The target is an SCP2 domain-containing protein from Aeribacillus.

Target sequence: MFDFLLEKANDHHFLKPLFPARPMFIAFEFGQSIYCYQLDLEGLRRVDGNIESIDVKIIGNEEQMEELITGQLKLQQLMKLKAVKVEGRFRDILRLESVLSLLA

Starting nanobody, numbered sequentially along the chain: QVQLQESGGGLVQAGGSLRLSCTTSGFTFSNAVLSWFRQAPGEEREFVGAISPEGNVTDYADSVEGRFTISRDNAKNTFYLQMNSLKTEDTAVYYCARAADFDWLVYDPDVYDVWGQGTQVTVSS

Nothing here was measured; every structure and every effect on binding is a prediction.

## Candidate 1: S52L/G55V

The model said S52L/G55V greatly weakened the interface. In the binder's CDR2, S52 had only grazed target F90, and G55 had no steady contact. The variant had no reliable pose, so lost contacts could not be traced. Larger side chains may have crowded the loop, or valine may have resisted a backbone shape that glycine allowed. The starting design remained the running best.

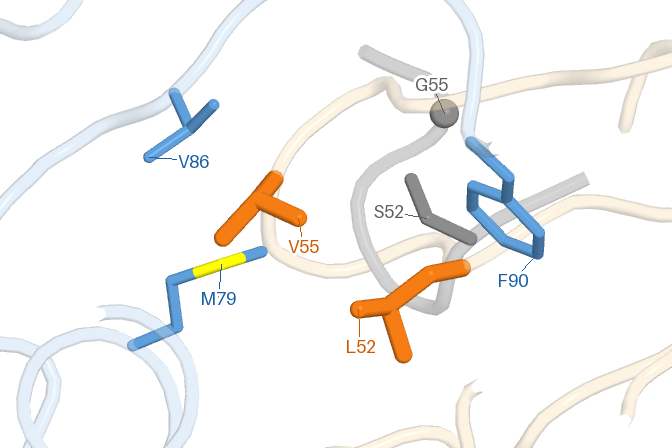
S52L/G55V near target M79, V86 and F90, with old side chains gray, new ones orange and target residues blue. Only one of the repeated predictions is pictured each time, with dashes for its possible hydrogen bonds; a bond that most other predictions lack is treated as absent in the text.

## Candidate 2: S52F/F102T

The S52F/F102T variant looked, in prediction, like a far worse binder than the running best. In CDR3, F102 had lain against target Q76, M79, K80 and F90, with a backbone hydrogen bond to Q76. Threonine offers much less surface, and position 52 again grew bulkier. Either could have been responsible, since the variant could not be placed with confidence.

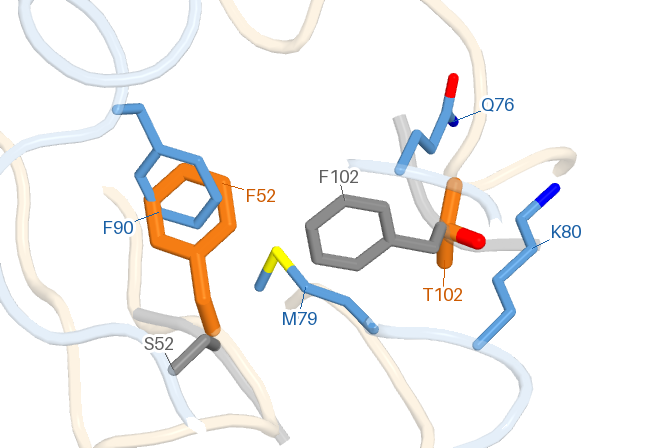
S52F/F102T overlaid on the earlier pose, with target Q76, M79, K80 and F90.

## Candidate 3: D103E/W104M

With D103E/W104M, predicted affinity rose above that of the running best. In CDR3, W104 had contacted target Q76, M79, F90, I93 and L94 and hydrogen-bonded to E97. Methionine kept all but M79 and E97, while binder position 103 stayed marginal. Binder D59 gained a salt bridge to target R89, and binder F102 lost its contacts with target Q76 and F90.

The contacts alone did not explain the gain. A flexible side chain may have fitted this largely nonpolar helical patch more easily than a rigid indole, but neither substitution was tested alone. Both were carried forward.

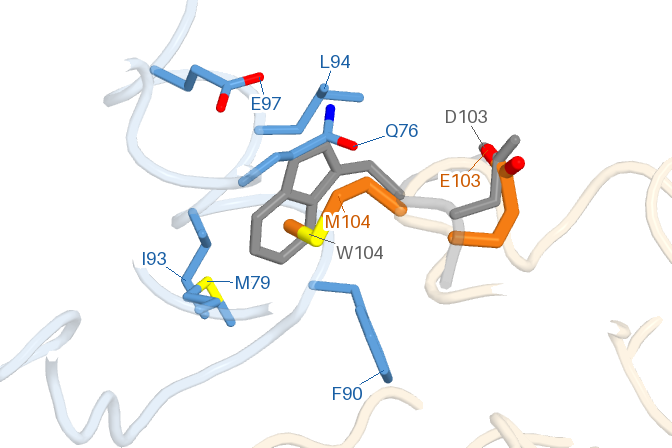
D103E/W104M with target Q76, M79, F90, I93, L94 and E97.

## Candidate 4: V33I/V57T

The model said V33I/V57T weakened the interface. In CDR1, I33 made fuller contact with target F90. In CDR2, T57 hydrogen-bonded to the backbone of target V86 but gave up valine's packing against V86 and R89, and binder D59 lost its salt bridge to target R89. A hydroxyl must shed water to enter an interface, and the new bond may not have repaid that cost. The pair was dropped.

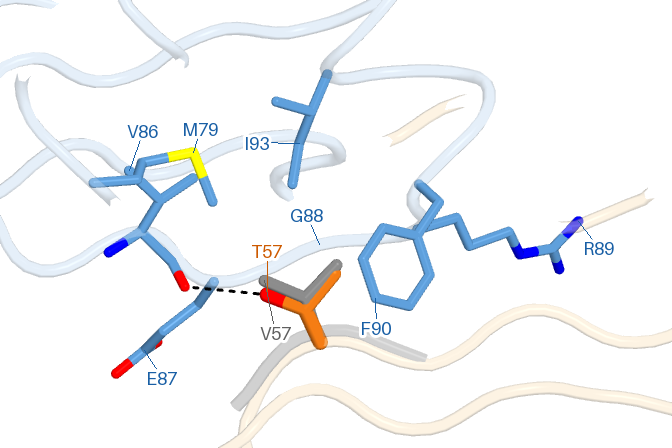
V57T with target V86, R89, F90 and I93.

## Candidate 5: M104N/V106I

The M104N/V106I variant was predicted to bind far worse than the running best, and no dependable pose emerged. Binder M104 had rested against target Q76, F90, I93 and L94, and binder V106 against target F90. A short, polar asparagine probably suited that greasy surface poorly, although the larger isoleucine could also have interfered.

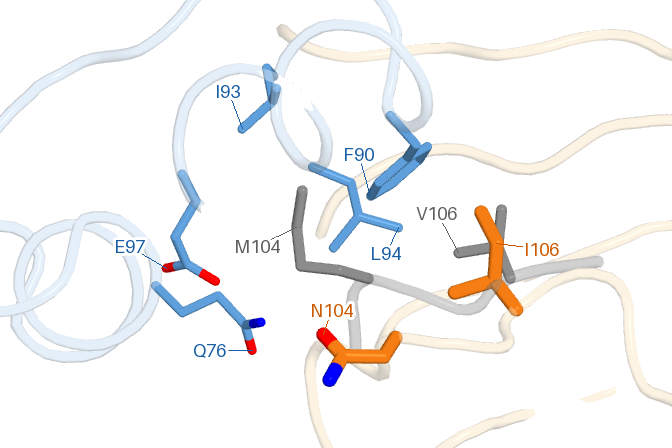
M104N/V106I overlaid on the earlier pose, with target Q76, F90, I93 and L94.

## Candidate 6: S30T/E54F

With S30T/E54F, predicted affinity fell far below that of the running best. Binder S30, in CDR1, and E54, in CDR2, had only brushed target K82 in that design. Such light contacts did not explain why the variant lacked a reliable pose. Trading a carboxylate for an aromatic ring near a lysine may have been unfavorable.

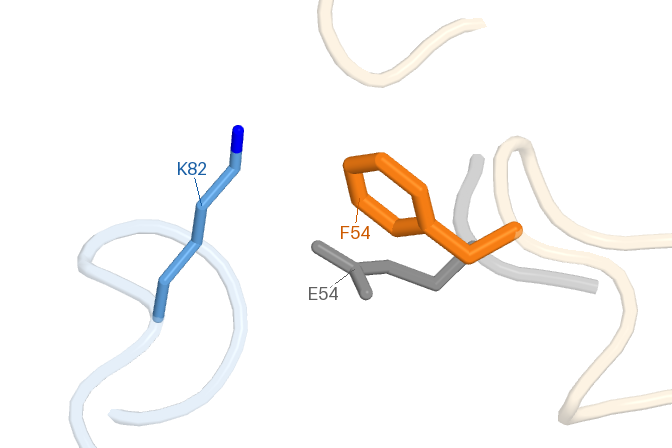
E54F beside target K82.

## Candidate 7: E54W/F102S

The model said E54W/F102S severely weakened the interface, leaving the binder's placement uncertain. Binder position 54 again received an aromatic ring near target K82, while serine removed the ring that had covered target M79 and K80. Their separate costs could not be told apart, and neither was kept.

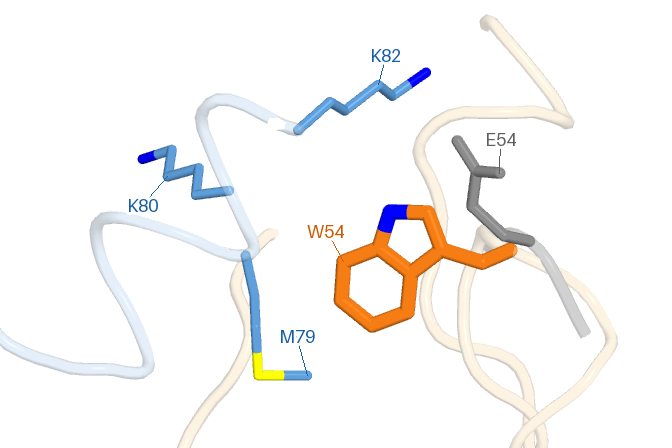
E54W overlaid on the earlier pose, with target M79, K80 and K82.

## Candidate 8: T58E/F102Y

The T58E/F102Y variant looked, in prediction, neither better nor worse than the running best. Binder E58 kept the backbone hydrogen bonds to target G88 and F90, which do not directly involve its side chain. Binder Y102 covered target M79 and K80 as phenylalanine had. Binder D101 gained packing and a salt bridge with target K80, and binder L105 reached target L94, without a net benefit. The running best was unchanged.

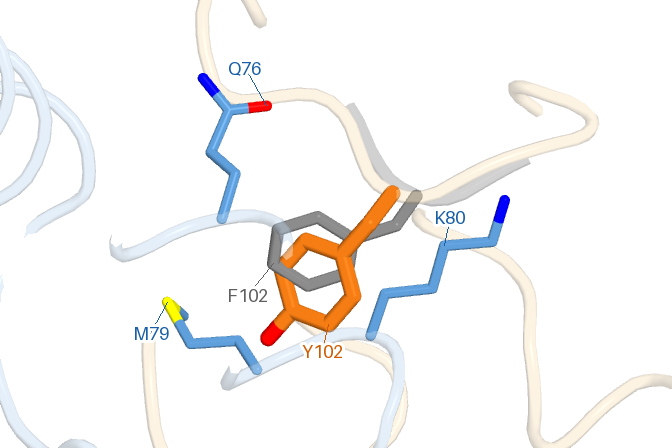
F102Y with target Q76, M79 and K80.

## Candidate 9: N56D/V57I

With N56D/V57I, predicted affinity stayed about level with that of the running best. Binder D56 kept the backbone bond to target G88 and gained a salt bridge to K85, but it also sat against the negatively charged target E87. Attraction and repulsion may have cancelled. Binder I57 preserved valine's contacts with target V86, R89, F90 and I93. Neither substitution was carried forward.

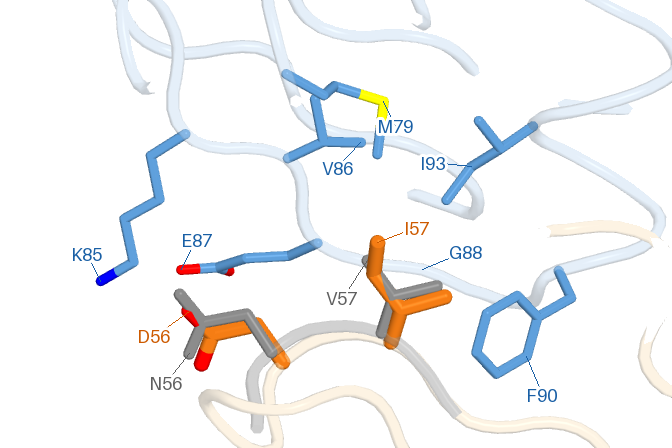
N56D/V57I with target K85, V86, E87, G88, F90 and I93.

## Candidate 10: D101L/F102S

The model said D101L/F102S weakened the interface. Binder position 101 had no steady contact before or after. Binder S102 only skimmed target Q76 and K80, where phenylalanine had pressed against M79 and K80. The missing ring was the likelier cause, since both methionine and the hydrocarbon stem of lysine pair well with aromatics. Despite a new hydrogen bond from binder N56 to the backbone of target V86, the pair was dropped.

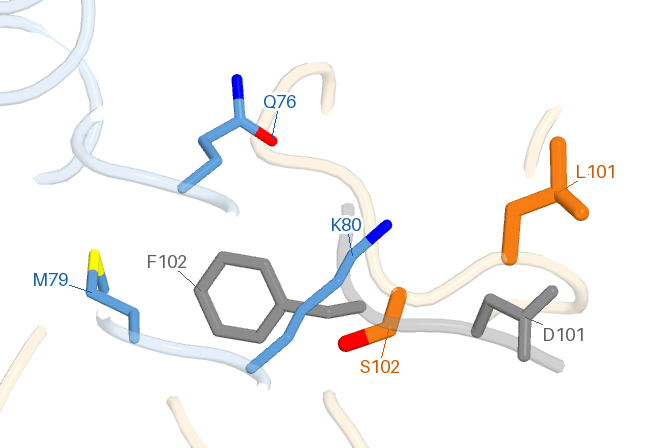
D101L/F102S with target Q76, M79 and K80.

## Candidate 11: S30Q/M104P

The S30Q/M104P variant was predicted to bind worse than the running best. Binder position 30 still only grazed target K82. Binder P104 kept target Q76 and L94 but lost F90 and I93, probably because proline has little reach and constrains the loop. New contacts from binder F102 to target Q76 and F90, and from binder L105 to target L94, apparently did not compensate.

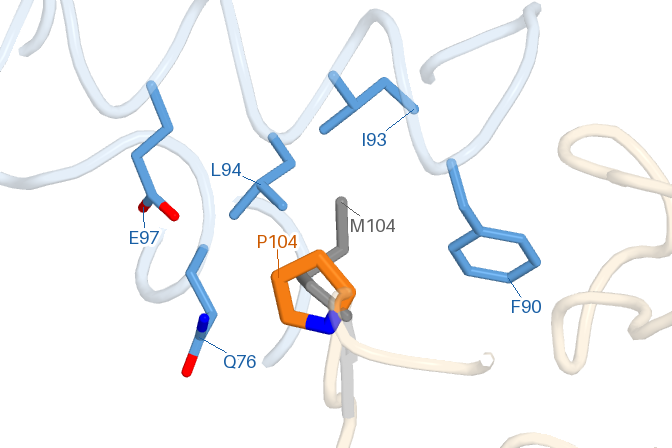
M104P with target Q76, F90, I93 and L94.

## Candidate 12: I51Y/D59L

With I51Y/D59L, predicted affinity dropped far below that of the running best, and no trustworthy pose remained. In CDR2, D59 had formed salt bridges with target R89 and R91, hydrogen-bonded to the R91 backbone and lain against F90. Leucine cannot supply those polar interactions. Binder I51 had hardly touched the target, though a tyrosine there may have disturbed the loop.

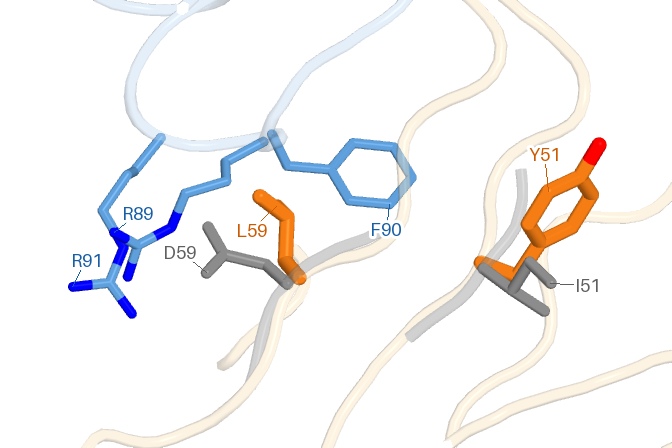
I51Y/D59L overlaid on the earlier pose, with target R89, F90 and R91.

## Candidate 13: I51L/E103R

The model said I51L/E103R greatly weakened the interface, and it gave no reliable pose. Binder I51 and E103 had each made only glancing contact with target F90, so the contacts offered no explanation. Reversing a charge toward a site rich in lysine and arginine might have hurt, as might altered packing within the binder. Neither substitution was kept.

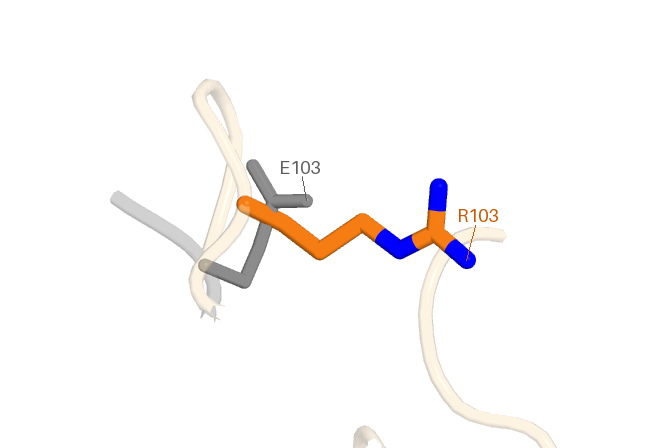
E103R overlaid on the earlier pose, with no target residue near enough to draw.

## Candidate 14: D59Y/Y107E

The D59Y/Y107E variant looked, in prediction, like a far worse binder than the running best. Both original binder residues had engaged target R91, D59 through a salt bridge and Y107, in CDR3, through a hydrogen bond. The variant could not be placed reliably. This again suggested that the target's arginines favored an acid at binder position 59, although D59 was never changed alone.

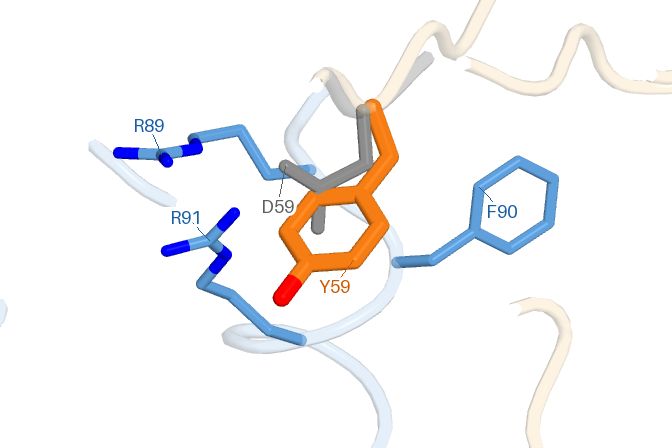
D59Y overlaid on the earlier pose, with target R89, F90 and R91.

## Candidate 15: N56K/M104L

With N56K/M104L, predicted affinity rose above that of the running best. Binder L104 retained methionine's contacts and added target M79, suggesting that a branched aliphatic side chain filled the patch well. Binder K56 kept its contacts with target E87 and G88; its charge may have complemented E87, though no salt bridge appeared. Elsewhere, binder D101 formed a salt bridge with target K80, and binder V57 and F102 reached target E87 and Q76, respectively. Both substitutions were carried forward, their separate contributions unknown.

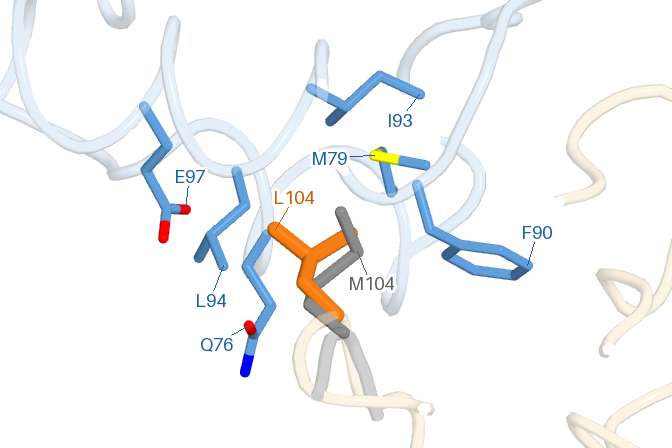
M104L with target Q76, M79, F90, I93 and L94.

## Candidate 16: E54D/E103D

The model said E54D/E103D strengthened the interface. Each substitution shortened an acidic side chain while keeping its charge. Binder D54 lost the faint contact with target K82, and D103, the starting residue restored, still only brushed target Q76 and F90. These contacts did not explain the gain, but binder L104 acquired a backbone hydrogen bond to target Q76, perhaps because CDR3 settled differently. This became the running best.

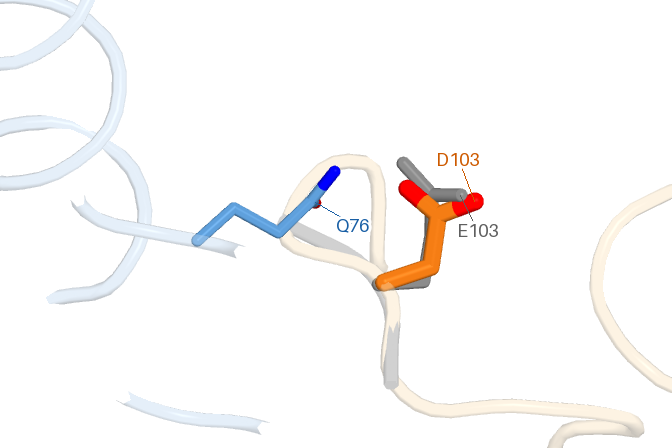
E103D beside target Q76.

## Candidate 17: K56Y/T58W

The K56Y/T58W variant was predicted to bind far worse than the running best and had no dependable pose. Binder K56 and T58 had paired backbone to backbone with the target at G88 and F90. Both positions had tolerated other side chains, so two bulky rings may have obstructed the close approach that this pairing requires.

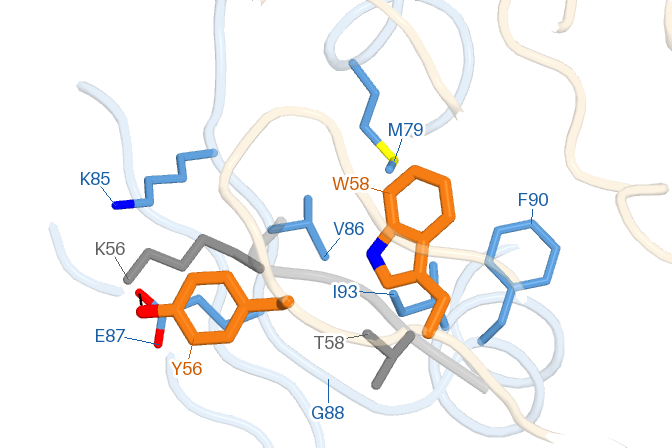
K56Y/T58W overlaid on the earlier pose, with target K85, E87, G88 and F90.

## The overall best design

Candidate 16 was the overall best. It differed from the start by E54D/N56K/W104L and was predicted to bind far better, with a confidently modelled interface.

Final sequence: QVQLQESGGGLVQAGGSLRLSCTTSGFTFSNAVLSWFRQAPGEEREFVGAISPDGKVTDYADSVEGRFTISRDNAKNTFYLQMNSLKTEDTAVYYCARAADFDLLVYDPDVYDVWGQGTQVTVSS

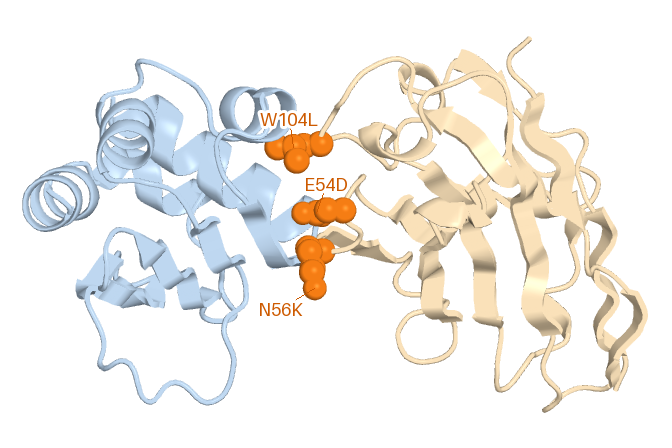
The final complex, with the target pale blue, the binder pale orange and the E54D/N56K/W104L side chains as orange spheres.

## What the predictions favored

The predictions favored a binder that surrounded target F90 with nonpolar side chains, here A50, V57, L104 and V106. At binder position 104, designs with leucine or methionine fared best, ahead of those with tryptophan, proline or asparagine. Binder position 102 suited an aromatic ring against target M79 and K80, with binder D101 nearby to pair with the lysine.

Along the target's strand, the favored design kept backbone hydrogen bonds from binder positions 56 and 58 and a nonpolar side chain at 57, either valine or isoleucine. It met target R89 and R91 with acids: binder D59 bridged both, supported by framework D62 and E65.

The predictions argued against small polar residues at binder positions 102 and 104, losing the acid at 59, a positive charge at 103, and bulky replacements at 52, 54, 56 and 58. Because substitutions came in pairs, each of these preferences remained an inference.